# Antibody Fv variants against a PemK/MazF family toxin

The target was a type II toxin-antitoxin system PemK/MazF family toxin: MKGDIVFVRFPYTDMTNAKPRPALVLHEEKDEVVLAYISSRVPIVPTKTDVLVLRSDSFFEATGLKRDSVIKLSVLATLKKWFIEGLFGEADGTLRHEINTKLALCYRL

The starting Fv, numbered sequentially along each chain, was: VH: EVQLVQSGAEVKKPGSSVKVSCKASGYDITRSKNHWVRQAPGQGLEWIGEIFSYYDVIKYNQKFKDRATLTVDKSTSTAYMELSSLRSEDTAVYYCARGAFDESDHVMAVWGQGTLVTVSS VL: DIQMTQSPSSVSASVGDRVTITCKASQSVILYLAWYQQKPGKSPKLLIYKGGNLYSGVPSRFSDSGSGTDFTLTISSLQPEDFATYFCQQDFSEVQTFGGGTKVEIK

No binder here was made or tested; the structures and binding effects are all predictions.

1. The first candidate, with tyrosine in place of heavy Arg31 and lysine in place of both heavy Tyr55 and Val57, was predicted to bind far worse. Arg31 had rested on target Leu87, and Val57 on target Lys81 and Trp82. Tyr55 had packed among target Val6, Glu28, Lys81 and Ile84, hydrogen-bonding to Asp4 and the Met1 backbone. No reliable pose emerged, so the cause is uncertain, but losing that ring and adding positive charge near Lys81 are both plausible.

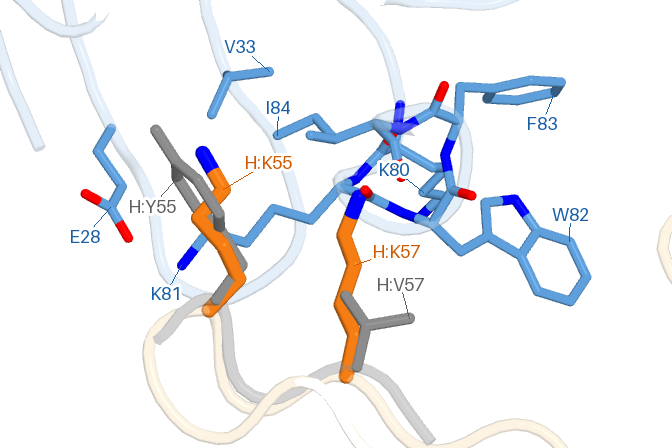
Lysines in place of heavy Tyr55 and Val57, laid onto the earlier pose near target Glu28, Lys81, Trp82 and Ile84, with old side chains gray, new ones orange and target residues blue. These views use one predicted model apiece and draw its polar contacts as dashes; the text counts only contacts that most of the models share.

2. Against the parent sequence, still the starting Fv, lysine in place of heavy Arg31, isoleucine in place of heavy Val57 and tyrosine in place of light Phe92 left predicted binding about the same. The pose shifted, but both heavy positions kept their partners. Lys31 gained a backbone hydrogen bond with target Leu87, while light 92 lost one to target Arg9. None of the three was kept.

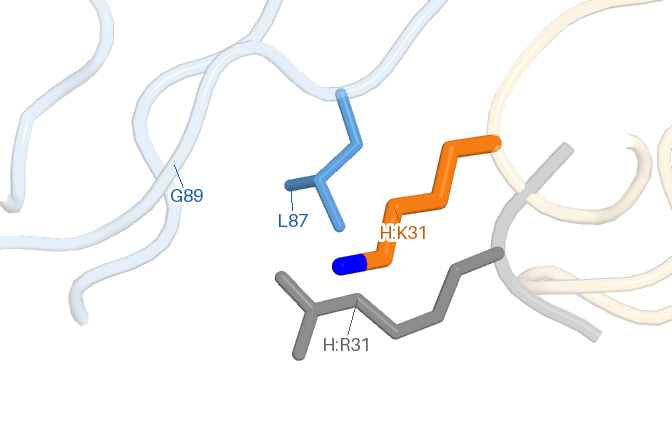
Lysine in place of heavy Arg31, with target Leu87 and Gly89.

3. With lysine in place of light Ser93, the modelled Fv bound about as strongly as before. Serine had only grazed target Arg9, whereas lysine hydrogen-bonded to the target Met15 backbone. Ordering so flexible a side chain may have cancelled the benefit, and serine stayed.

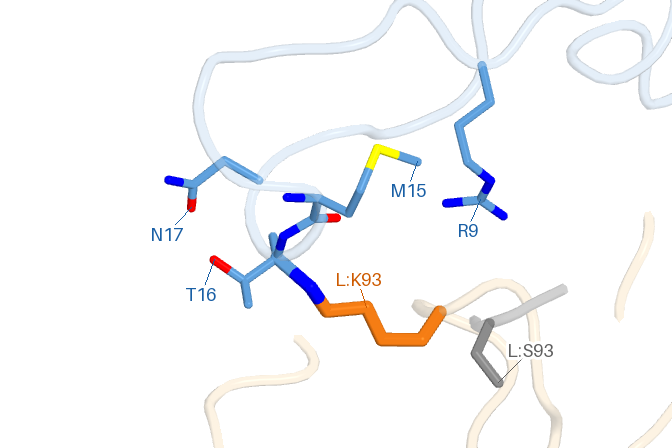
Lysine in place of light Ser93, with target Arg9 and Met15.

4. The predicted consequence of proline in place of heavy Asp102 was stronger binding. This CDR-H3 position traded a salt bridge with target Lys66 for packing against target Leu87 and Phe88. Covering those hydrophobic side chains was probably worth more than the ion pair, and proline may also have stiffened the loop. This became the parent sequence.

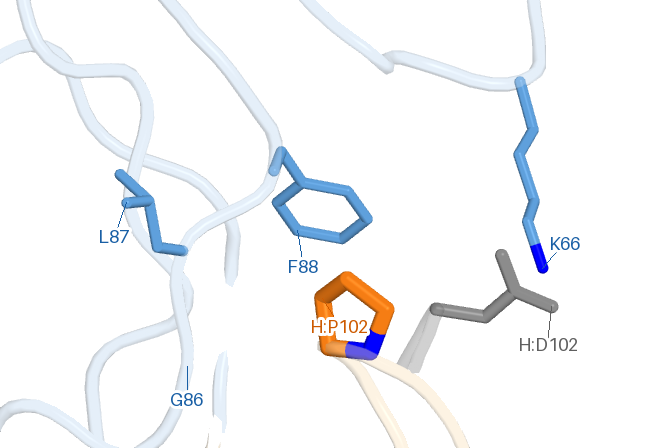
Proline in place of heavy Asp102, with target Lys66, Leu87 and Phe88.

5. Given aspartate in place of heavy Val57, the Fv was expected to bind less tightly. Valine had packed against target Lys81 and Trp82; aspartate kept the first contact and hydrogen-bonded to the Trp82 backbone. The pose shifted, and heavy Lys33 gave up its salt bridge with target Glu85 for another bond to that backbone. The exchange apparently did not pay in this background, and valine stayed.

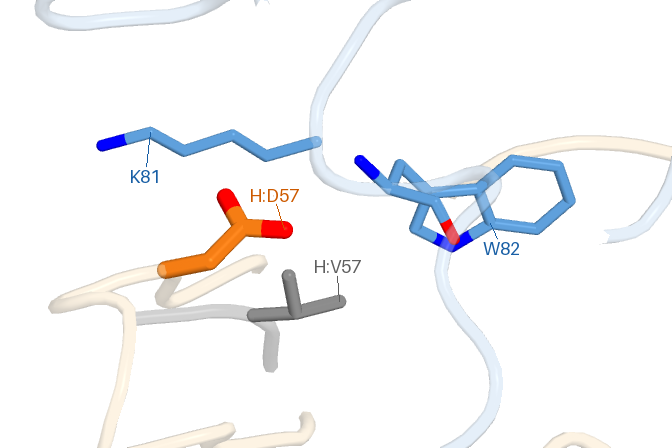
Aspartate in place of heavy Val57, with target Lys81 and Trp82.

6. The candidate with asparagine in place of heavy Tyr55 showed a loss in computed affinity. Asparagine hydrogen-bonded to the backbones of target Lys81 and Ile84 in a shifted pose, but lost tyrosine's bonds to Met1 and Asp4 and its packing on Val6 and Ile84. A small amide presumably could not span this site, and it was dropped.

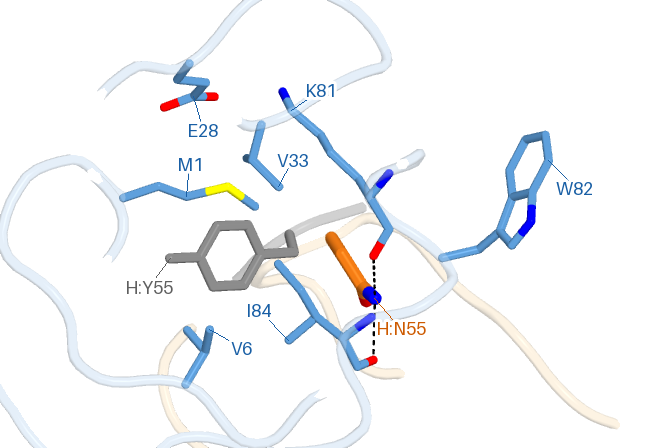
Asparagine in place of heavy Tyr55, with target Met1, Val6, Lys81 and Ile84.

7. Next came arginine in place of heavy Tyr54, which improved predicted binding. At this CDR-H2 position, a hydrogen bond to target Asp4 became a salt bridge, while arginine kept the packing on target Leu87 and added Met1. Heavy Arg31 also paired with target Glu90. A long cationic side chain seems to suit this mixture of acidic and hydrophobic residues. The candidate became the parent sequence.

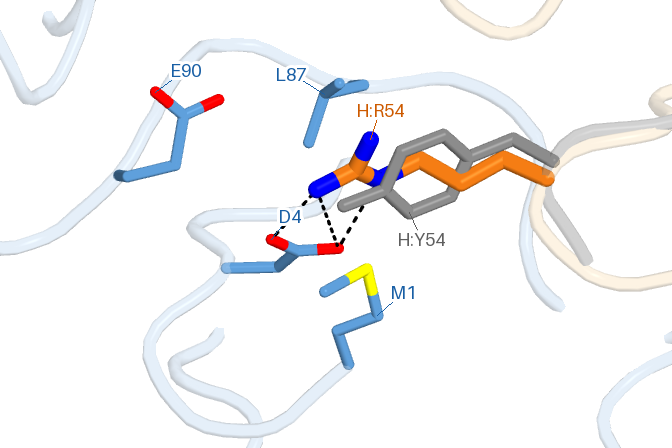
Arginine in place of heavy Tyr54, with target Met1, Asp4, Leu87 and Glu90.

8. Against this parent sequence, aspartate in place of heavy Val57 left predicted binding about unchanged. Again the pose shifted, packing on target Trp82 gave way to a bond with its backbone, and heavy Lys33 lost its salt bridge. This time Lys33 also bonded to the target Ile84 backbone, and the heavy Tyr55 backbone to target Lys81, which may have evened the balance. The candidate was not kept.

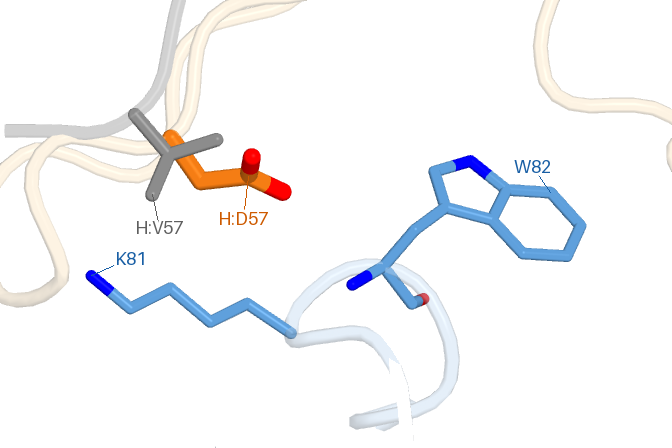
Aspartate in place of heavy Val57, with target Lys81 and Trp82 and the old binder laid onto the new pose.

9. With aspartate in place of heavy Val57, asparagine in place of heavy Phe101 and tyrosine in place of light Leu31, the modelled Fv bound more strongly. Asp57 behaved as in the preceding candidate. Neither Phe101 nor Leu31 had touched the target consistently; now Asn101 brushed target Gly86 and Leu87, and Tyr31 hydrogen-bonded to the target Ala18 backbone. Since aspartate alone had been neutral, the gain probably needed one or both of the others. All three entered the parent sequence.

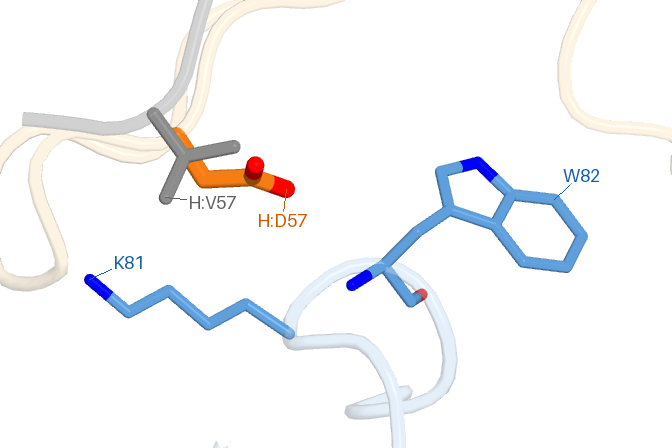
Aspartate in place of heavy Val57, beside target Lys81 and Trp82, with the old binder laid onto the new pose.

10. Aspartate in place of light Ser93 had little consequence for predicted binding. Both residues only skimmed target Trp82, so the added charge apparently had little to engage. Serine stayed.

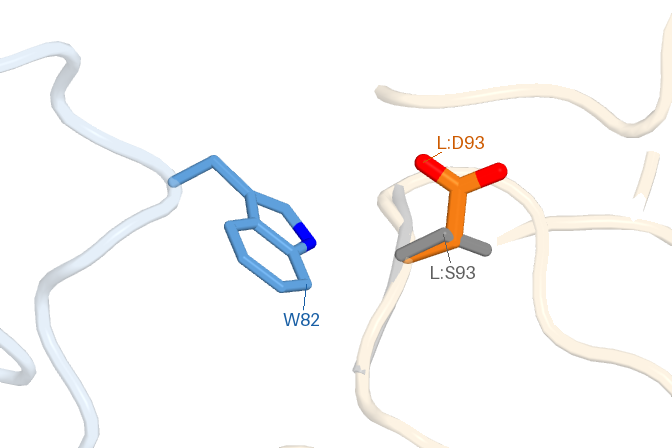
Aspartate in place of light Ser93, with target Trp82.

11. Given tyrosine in place of heavy Glu50, the Fv was expected to bind about as tightly as the parent sequence. A hydrogen bond to target Trp82 became packing against it, and heavy Asp57 lost its bond to the Trp82 backbone. It looked like an even trade, and glutamate was retained.

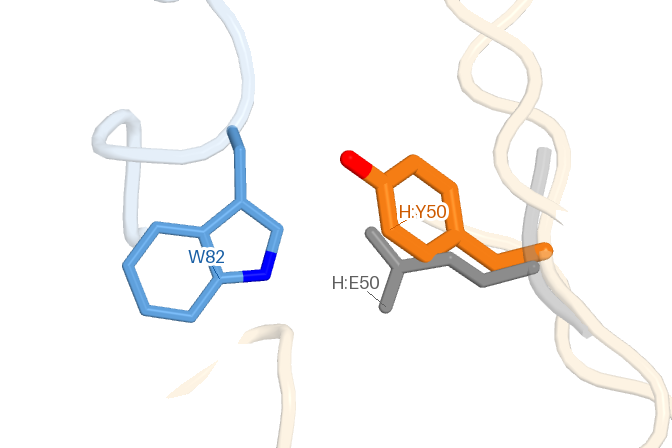
Tyrosine in place of heavy Glu50, with target Trp82.

12. The candidate with leucine in place of heavy Tyr55, valine in place of heavy Glu103 and tyrosine in place of heavy Ser104 showed a large loss in computed affinity. Of Tyr55's network, leucine kept only the backbone bond to target Lys81. Valine lost Glu103's packing on target Phe7 and Phe88. Tyr104 bonded to target Arg9 and leaned on Glu85, but lacked serine's backbone pairing with Glu85. Losing Tyr55 probably contributed, given candidate 6, though the three effects could not be separated. All were discarded.

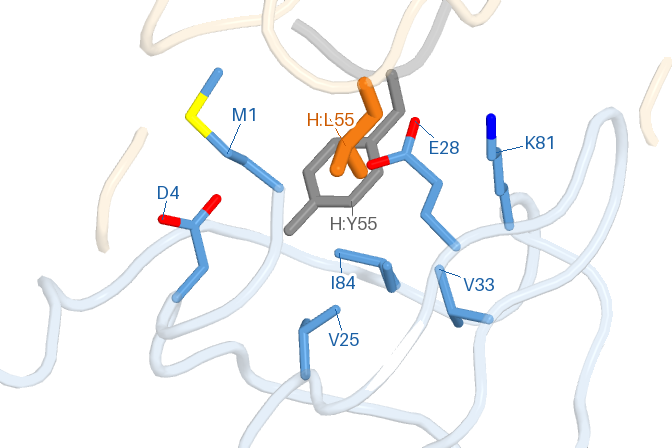
Leucine in place of heavy Tyr55, with target Met1, Asp4, Glu28, Val33, Lys81 and Ile84.

13. Then came leucine in place of light Phe92, which left predicted binding much as it was. Both hydrogen-bonded to target Arg9 through their own backbone, which probably explains why the side chain mattered little. Phenylalanine stayed.

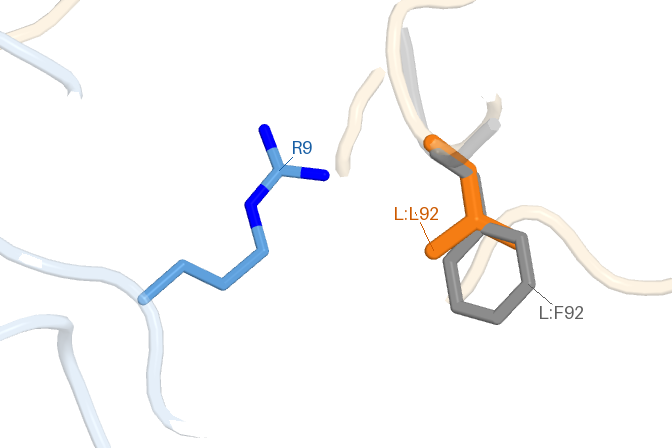
Leucine in place of light Phe92, with target Arg9.

14. Against the parent sequence, threonine in place of light Tyr31 was predicted to give a comparable binder. The hydrogen bond to the target Ala18 backbone disappeared with nothing to replace it, so it seemed dispensable. That points indirectly to heavy Asn101 in candidate 9, although it was never tried alone. Tyrosine was retained.

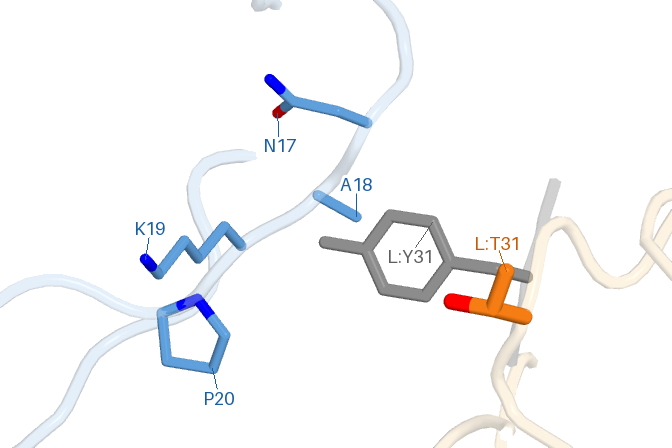
Threonine in place of light Tyr31, with target Asn17, Ala18, Lys19 and Pro20.

15. With serine in place of heavy His106, the modelled Fv bound more weakly. Histidine had packed against target Trp82 and hydrogen-bonded to both its side chain and backbone. Serine, presumably too short, made no lasting contact, and heavy Asp57 also lost its bond to that backbone. Histidine stayed.

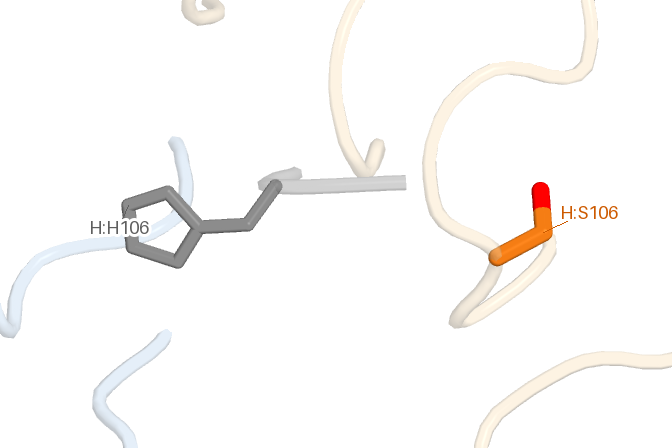
Serine in place of heavy His106, with the old binder laid onto the new pose and no target residue close enough to draw.

16. The predicted result of asparagine in place of light Lys50 was roughly preserved binding. The salt bridge with target Glu85 vanished, and asparagine found no steady partner. Heavy Pro102 gained contacts with target Gly86 and Leu87, perhaps offsetting this and other losses along the heavy chain. The substitution was not kept.

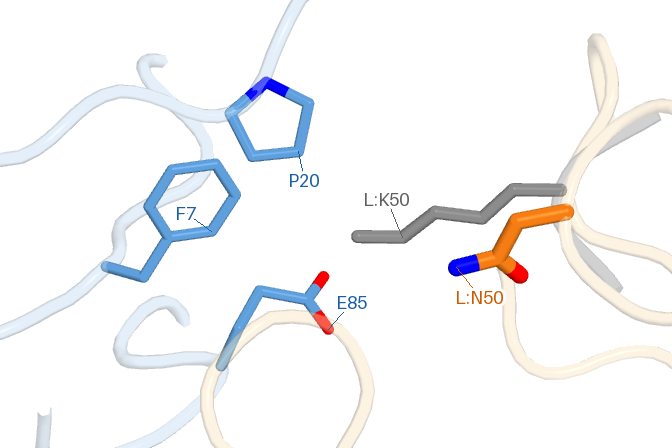
Asparagine in place of light Lys50, with target Phe7, Pro20 and Glu85.

The best design overall was candidate 9, predicted to bind far better than the starting Fv, with a confidently modelled interface. It carried heavy Arg54, Asp57, Asn101 and Pro102, and light Tyr31: VH: EVQLVQSGAEVKKPGSSVKVSCKASGYDITRSKNHWVRQAPGQGLEWIGEIFSRYDDIKYNQKFKDRATLTVDKSTSTAYMELSSLRSEDTAVYYCARGANPESDHVMAVWGQGTLVTVSS VL: DIQMTQSPSSVSASVGDRVTITCKASQSVIYYLAWYQQKPGKSPKLLIYKGGNLYSGVPSRFSDSGSGTDFTLTISSLQPEDFATYFCQQDFSEVQTFGGGTKVEIK

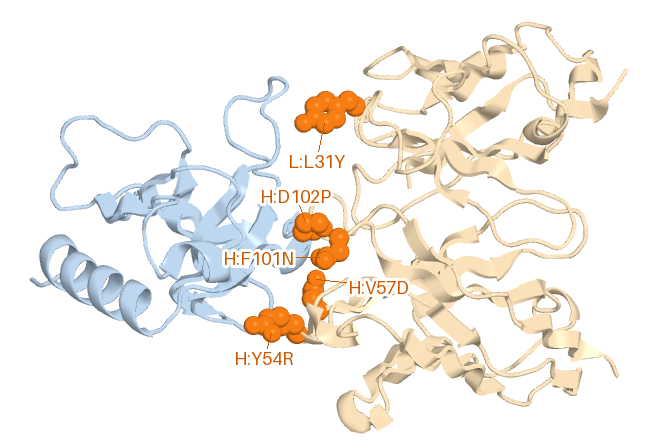
The whole final complex, with the target pale blue, the binder pale orange and side chains that differ from the start as orange spheres.

The predictions favored an interface carried mainly by CDR-H2 and CDR-H3. Heavy 55 did best as tyrosine, packing among target Glu28, Val33, Lys81 and Ile84 and hydrogen-bonding to Met1 and Asp4. Heavy 54 favored a long, positive arginine beside target Asp4 and Glu90. Heavy 102 favored nonpolar proline over aspartate near target Leu87 and Phe88, and heavy 106 favored histidine, which could both pack on and bond to target Trp82. Heavy Asp57, heavy Asn101 and light Tyr31 were favored as a set, though aspartate alone was neutral or harmful.

Light 31, 50, 92 and 93 and heavy 50 tolerated the substitutions tried, and gaining or losing a polar contact there made little predicted difference. The models argued mainly against shortening heavy His106 or replacing heavy Tyr55; every candidate lacking that tyrosine was predicted to bind worse.